Variants of a minibinder against thioredoxin

A tryptophan just ahead of the two active-site cysteines is the landmark of this site on a thioredoxin from Eubacteriales. Acidic loops lie near it, along with a more hydrophobic loop that offers backbone hydrogen bonds.

Target sequence: MVKKINSSEFEQVKNNKAIIVDFSAEWCGPCKMLAPVMEQLSDEITDVEFYNIDVDENPDLAREYRIMNIPAVIAIKGGQVAGQQIGLVSKDDMKGFIDGVF

Starting binder, 82 residues: GIPSLDARRLWREFSPEQEVTLNNIAKAFRANPNDEELRRAAKEKLFRVFKKFVKEKADYSDEEIRKVFDKLWDEWLRRELN

This is the structural model for those sequences.
């Protein structure tokens, strides 16, 4: 399951062992196409936590992680950015990114 | 409604915080110049966020905030797409 979180909730989880954060917006067509891919992967990869952050609602986080294009998927390992995947990609490509970072 | 000076002050406080959002919206509009639903959806999402921002700072009605936002949105859009 991908959990939609805000800045306060993110502060509580950002230092966890392995998290994937999907930065998106409600009006973003490619973001809406990526969302079901992320949900499927969250069910398959159970040792990684999956989150969604709306950039319009959380501009502080979007600025902090320098989100210049959406969708942007950020991998964070123990509080440190371990990689990023920008834009709409296939489920296989996203899985490869996640497997490669964790 | 809200005096013109106050509206610009609120926008100057709001828009730097929303730099990522505004940049992504502008990119989407340029890529899809005839997509009216995209323009409507992005405008209305940003209005909801702007309204929350304003209500945290002052006690304005939804109608007052809408008038301010619509004016500032039109000014921003003109600068970004022209």
């Amino acid at each position: 399951m991908v959990k939609k979180i805000n800045s306060s909730e993110f502060e509580q989880v950002k230092n966890n062992k392995a998290i994937i954060v999907d930065f998106s917006a409600e009006w973003c067509g490619p973001c809406k196409m990526l969302a079901p891919v992320m949900e499927q992967l969250s069910d398959e990869i159970t040792d990684v936590e999956f989150y969604n952050i709306d950039v319009d609602e959380n501009p502080d986080l979007a600025r902090e992680y320098r989100i210049m294009n959406i969708p942007a998927v950020i991998a964070i390992k123990g509080g440190q950015v371990a990689g990023q995947q920008i834009g709409l990609v296939s489920k296989d490509d996203m899985k490869g990114f996640i497997d490669g970072v964790f | 409604g809200i005096p013109s000076l106050d509206a610009r002050r609120l926008w100057r406080e709001f828009s730097p915080e929303q730099e990522v959002t505004l940049n992504n919206i502008a990119k989407a509009f340029r890529a899809n110049p005839n997509d009216e639903e995209l323009r409507r959806a992005a405008k209305e999402k940003l209005f909801r966020v702007f309204k929350k921002f304003v209500k945290e700072k002052a006690d304005y009605s939804d109608e007052e905030i809408r008038k301010v936002f619509d004016k500032l949105w039109d000014e921003w859009l003109r600068r970004e797409l022209n």

The binder's first two helices met the target around its Trp27. All structures and outcomes were computed rather than measured, each verdict coming from how a prediction rated that variant's interface. Every step swapped binder residues in the parent, meaning the best design up to that point.

1. Histidine in place of Asn24, glutamate in place of Ala28 and methionine in place of Lys45 together scored far below the parent. All three original residues had touched target Trp27, and Lys45 had formed salt bridges with target Glu26, Asp54 and Glu57. The variant could not be placed reliably, and no single swap can be blamed.

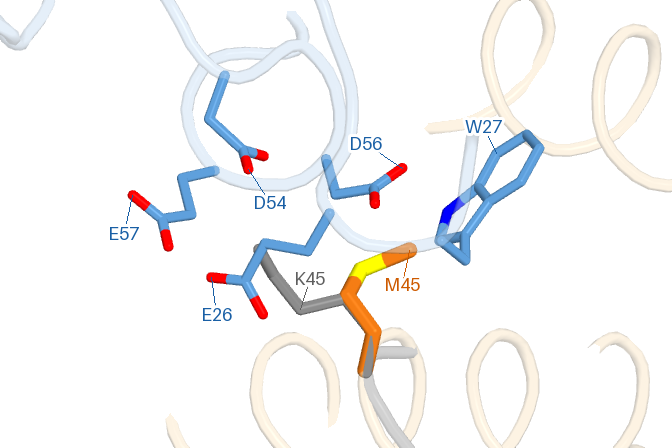
Methionine in place of Lys45, overlaid on the parent's pose near target Glu26, Trp27, Asp54, Asp56 and Glu57, with the old side chain gray, the new one orange and target residues blue. Dashes in these pictures mark polar contacts in a single prediction; the text counts only contacts that most of the models share.

2. Methionine in place of Ala42 underperformed badly in silico. The alanine, on helix 2, had rested against target Trp27, and with methionine no dependable binding mode emerged. There was probably room for little more than a methyl group beside the ring.

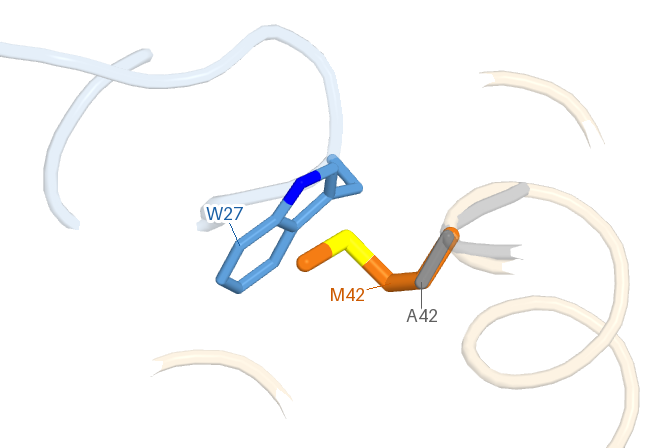
Methionine in place of Ala42, overlaid on the parent's pose beside target Trp27.

3. With isoleucine in place of Gln18, valine in place of Ile25 and isoleucine in place of Val49, the design was inferior by the score. The three still touched target Pro59, Trp27 and Asp56, respectively. Binder positions 18 and 21, however, lost their hydrogen bonds to the target backbone at Asp56 and Val55. That may have outweighed a new bond from the binder's Pro16 backbone to target Arg63.

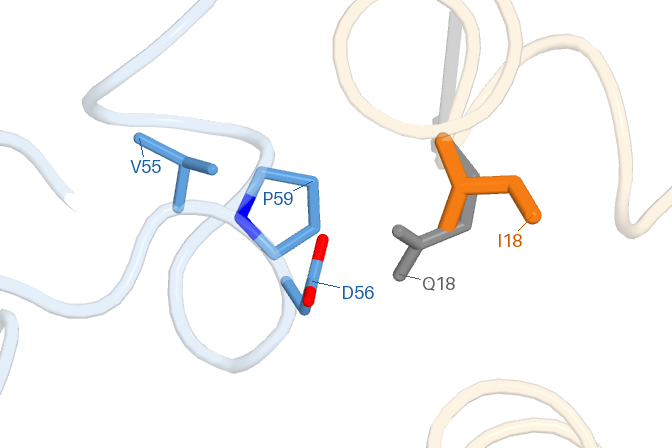
Isoleucine in place of Gln18, with target Val55, Asp56 and Pro59.

4. Leucine in place of Asn24 scored far above the parent and was carried forward. On helix 1, the asparagine had lain against target Trp27 and Ile70, hydrogen bonding to the latter's backbone. Leucine gave up that bond but kept both neighbours and also reached target Val55, Met68 and Asn69, while binder Ala41 joined the packing on the tryptophan. A nonpolar side chain apparently suited this largely hydrophobic patch, even though binder Thr21 lost its bond to target Asp56.

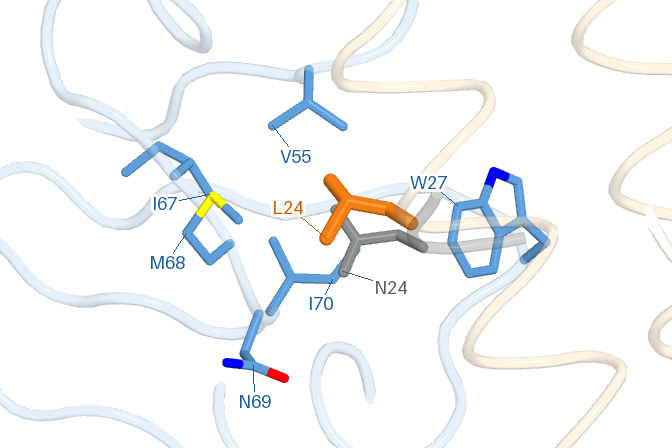
Leucine in place of Asn24, among target Trp27, Val55 and Ile67 through Ile70.

5. Tyrosine in place of Arg48 scored level with the parent and was not kept. A salt bridge from helix 2 to target Glu26 gave way to a glancing contact with target Glu57, suggesting that the bridge contributed little.

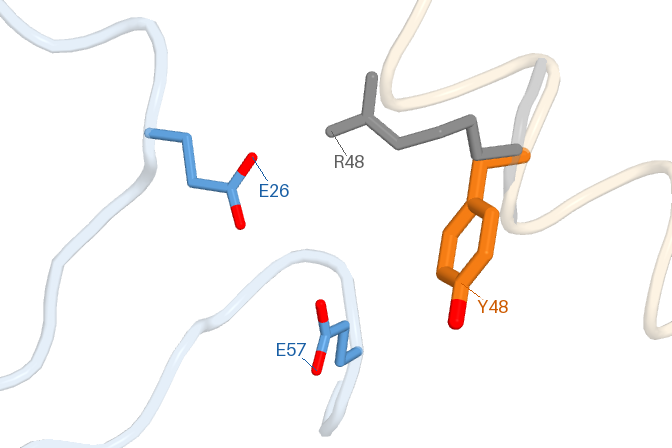
Tyrosine in place of Arg48, near target Glu26 and Glu57.

6. Phenylalanine in place of Leu24 was expected to make a weaker binder. The ring kept all of leucine's partners and added target Ile67, but binder Val20 left target Ala62, and binder Thr21 lost its bond to the target's Val55 backbone. The extra bulk may have disturbed the seating of helix 1.

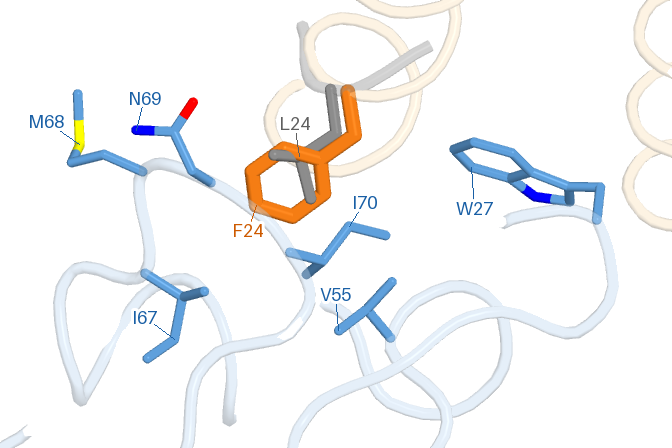
Phenylalanine in place of Leu24, among target Trp27, Val55 and Ile67 through Ile70.

7. Arginine in place of Lys45 underperformed the parent in silico. It retained lysine's salt bridges and added one to target Asp56, while coming close to the target's positively charged Lys4. Repulsion or the larger head group might have offset the added bridge, but the contacts do not settle it.

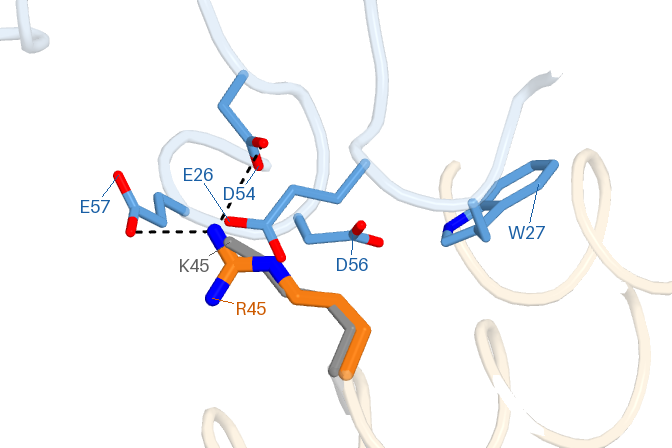
Arginine in place of Lys45, with target Glu26, Trp27, Asp54, Asp56 and Glu57.

8. Methionine in place of Gln18 left the score much as it was, so the parent stayed. Glutamine's hydrogen bond to the backbone of target Asp56 disappeared, but methionine lay against both that residue and target Pro59, perhaps a fair exchange.

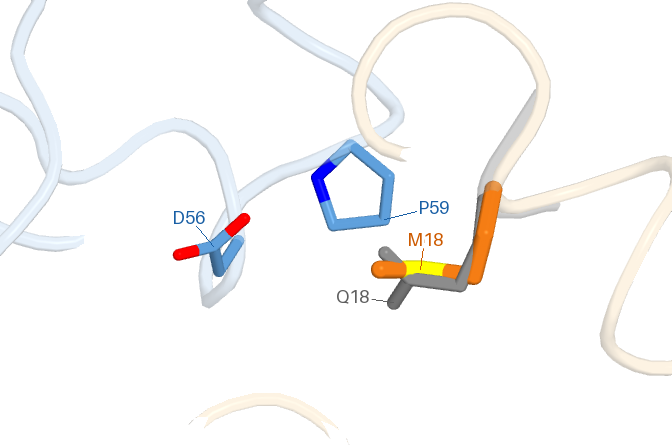
Methionine in place of Gln18, beside target Asp56 and Pro59.

9. Serine in place of Thr21 was superior by the score, giving a new parent. Threonine had bonded to the backbone of target Val55, whereas serine bonded to target Asp56 while still nestling against it. Binder Val20 also regained a contact with target Ile67 that it had lost in step 4. Shedding the methyl group plausibly let the hydroxyl sit more comfortably against the acidic loop.

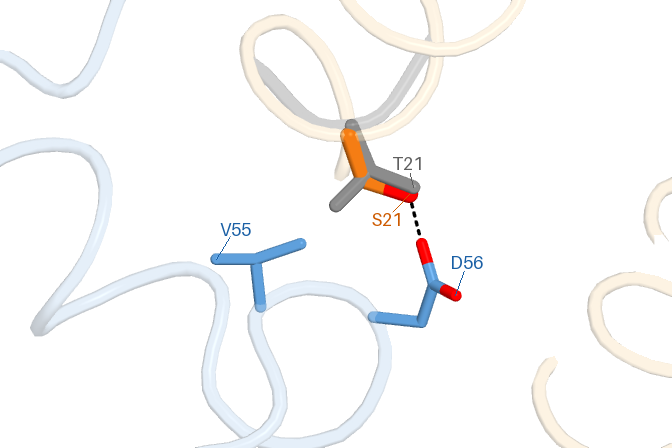
Serine in place of Thr21, beside target Val55 and Asp56.

10. Arginine in place of Leu5, arginine in place of Pro16 and glutamate in place of Lys67 outperformed the parent in silico, and all three were kept. None of the old residues had held a steady target contact, and of the new ones only Arg16 grazed target Arg63. Binder Ser21 added a bond to the target's Val55 backbone, while binder Ala28 left target Trp27. Removing a proline might have steadied helix 1, but the swaps were not tested separately.

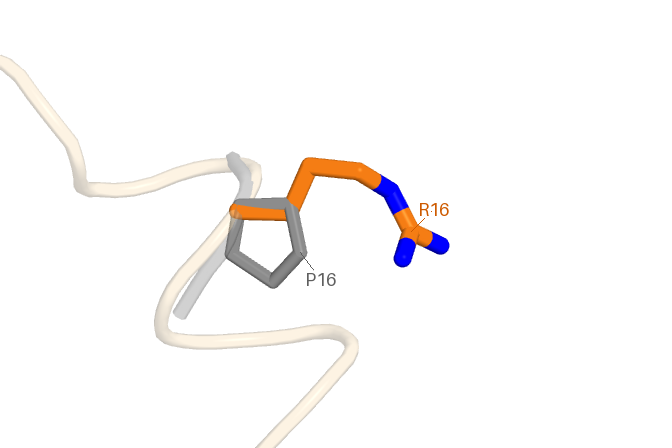
Arginine in place of Pro16, with no target residue near enough to be drawn.

11. Histidine in place of Leu24 scored below the parent. It preserved leucine's contacts and added a hydrogen bond to the backbone of target Ile67, although binder Val20 lost touch with that residue. As with phenylalanine, a rigid ring seemed to fit less well than leucine, and this one was polar too.

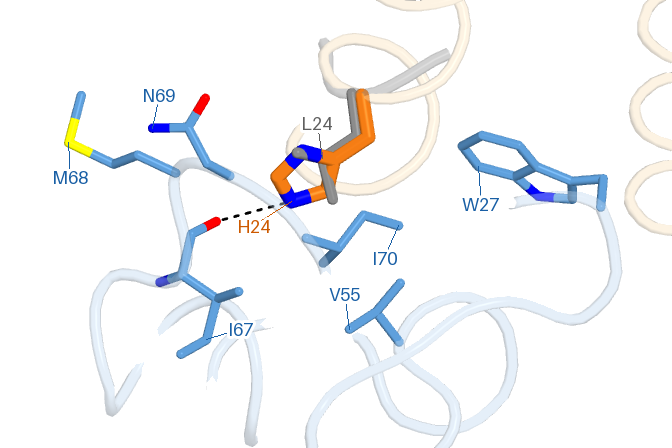
Histidine in place of Leu24, among target Trp27, Val55 and Ile67 through Ile70.

12. With threonine in place of Lys45, the design roughly tied with the parent, which was retained. Threonine still touched target Trp27 and Asp56 but made none of lysine's salt bridges. Those bridges were seemingly worth little overall, as often happens where water competes for the charges.

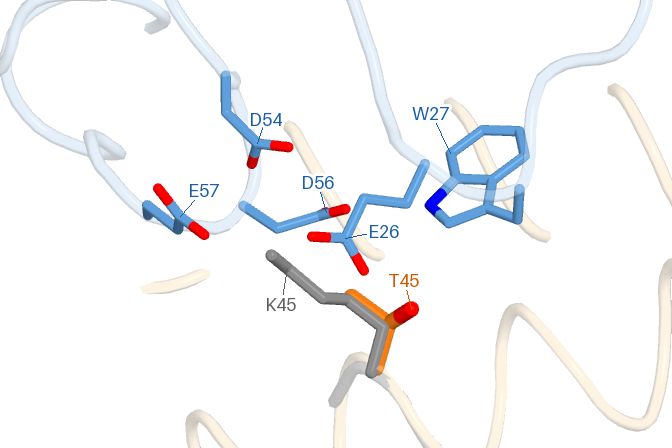
Threonine in place of Lys45, with target Glu26, Trp27, Asp54, Asp56 and Glu57.

13. Lysine in place of Ser21 was expected to give a far weaker binder. Serine had hydrogen bonded to target Val55 and Asp56, and the lysine variant yielded no trustworthy complex. Despite the acidic surroundings, the space was probably too tight for a long, positively charged side chain.

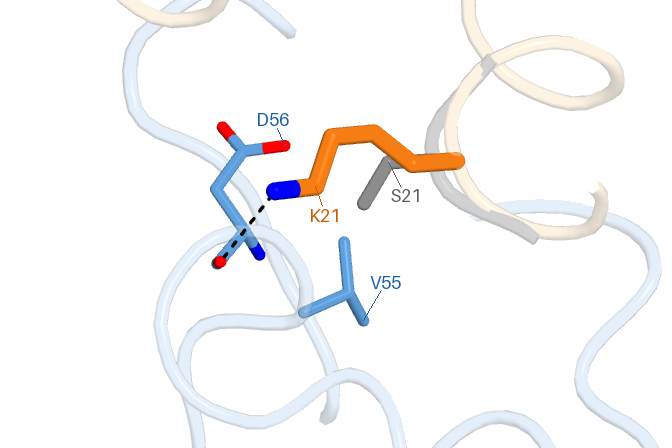
Lysine in place of Ser21, with target Val55 and Asp56.

14. Threonine in place of Arg48 made no real difference to the score and was set aside. The salt bridge to target Glu26 vanished with nothing replacing it, which supported the reading of step 5.

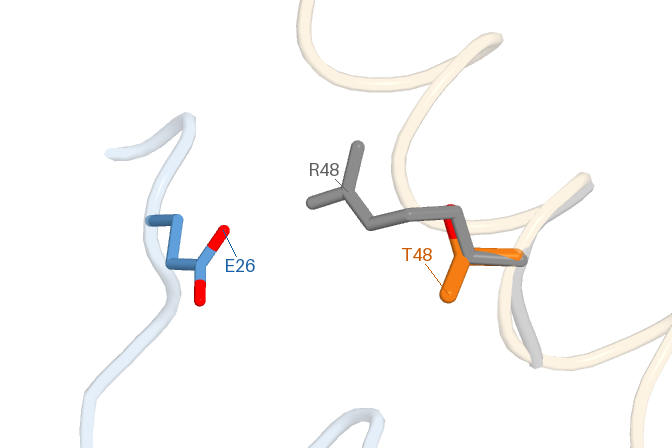
Threonine in place of Arg48, near target Glu26.

15. Leucine in place of Ala58 performed like the parent in silico and was not adopted. Neither side chain in this binder loop made lasting contact with the target.

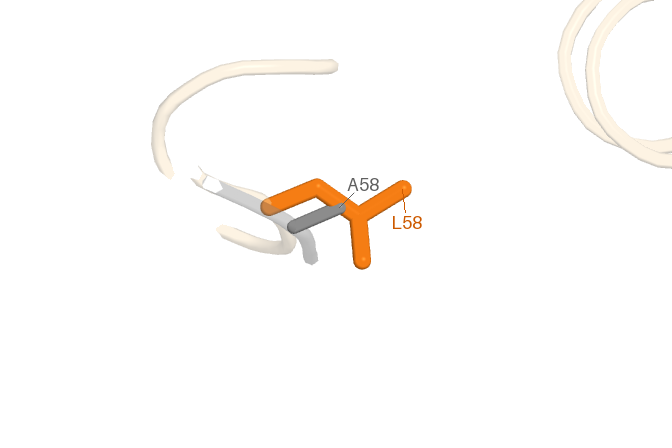
Leucine in place of Ala58, with no target residue within drawing range.

16. Leucine in place of Ile25 was on a par with the parent by the score, so isoleucine stayed. Both isomers leaned on target Trp27. Binder Ser21 lost its packing against target Asp56 and binder Lys27 its bond to target Asn69, at no evident cost.

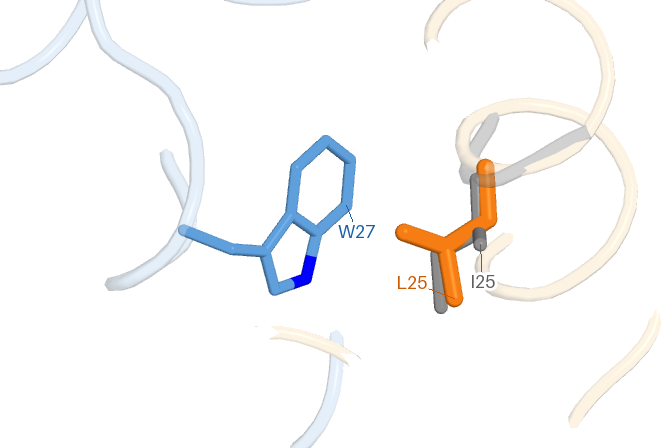
Leucine in place of Ile25, beside target Trp27.

17. Valine in place of Glu17 scored about the same as the parent and was not carried on. This position bonded to target Arg63 through its backbone, which valine did too. An added contact with target Pro59 brought no clear benefit.

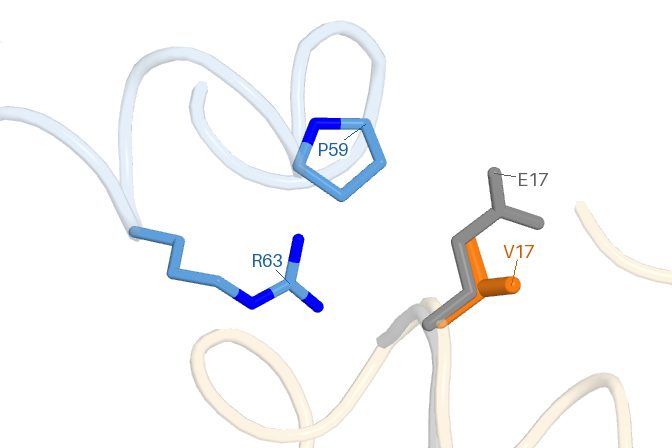
Valine in place of Glu17, near target Pro59 and Arg63.

18. Arginine in place of Gln18, leucine in place of Val20 and serine in place of Leu46 were together inferior by the score. Position 18 lost its bond to the target's Asp56 backbone, position 20 its contact with target Arg63, and position 46 its faint touch on target Asp56. Binder Ser21 also lost its hydrogen bonds, and binder Lys27 its bond to the target's Met68 backbone. This loosening along helix 1 was a likely cause, though it cannot be assigned to one swap.

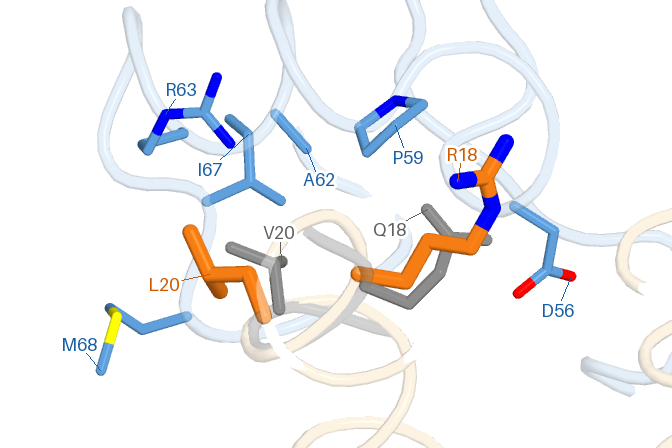
Leucine in place of Val20 and arginine in place of Gln18, with target Asp56, Pro59, Ala62, Arg63, Ile67 and Met68.

The best design overall came from step 10. It carried Arg5, Arg16, Ser21, Leu24 and Glu67, had a confidently predicted interface and scored far above the start.

Final binder: GIPSRDARRLWREFSREQEVSLNLIAKAFRANPNDEELRRAAKEKLFRVFKKFVKEKADYSDEEIREVFDKLWDEWLRRELN

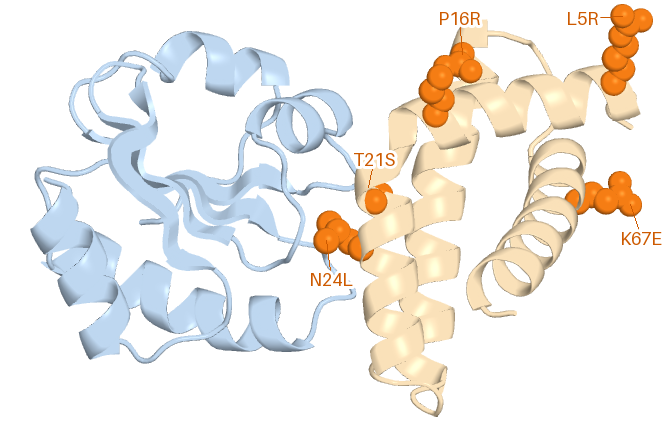
The whole final complex, with the target pale blue, the binder pale orange and side chains that differ from the start as orange spheres.

The predictions favored a binder that surrounded target Trp27 with closely fitted nonpolar side chains. Leucine at binder position 24 gave the largest gain, spanning the tryptophan and the target loop from Met68 to Ile70. Binder Leu38, Ala41, Ala42 and either isoleucine or leucine at 25 completed the cluster. Along helix 1, the favored arrangement had a small hydroxyl at 21 for target Val55 and Asp56, valine at 20 against the target helix, glutamine or methionine at 18, and Lys27 bonding to the target backbone.

Salt bridges from binder position 45 or 48 could be given up with little predicted effect. The choices to avoid were long side chains at 21 and 42, rings at 24 and arginine at 45. On this surface, the predictions appeared to reward fit more than added contacts or charge pairs.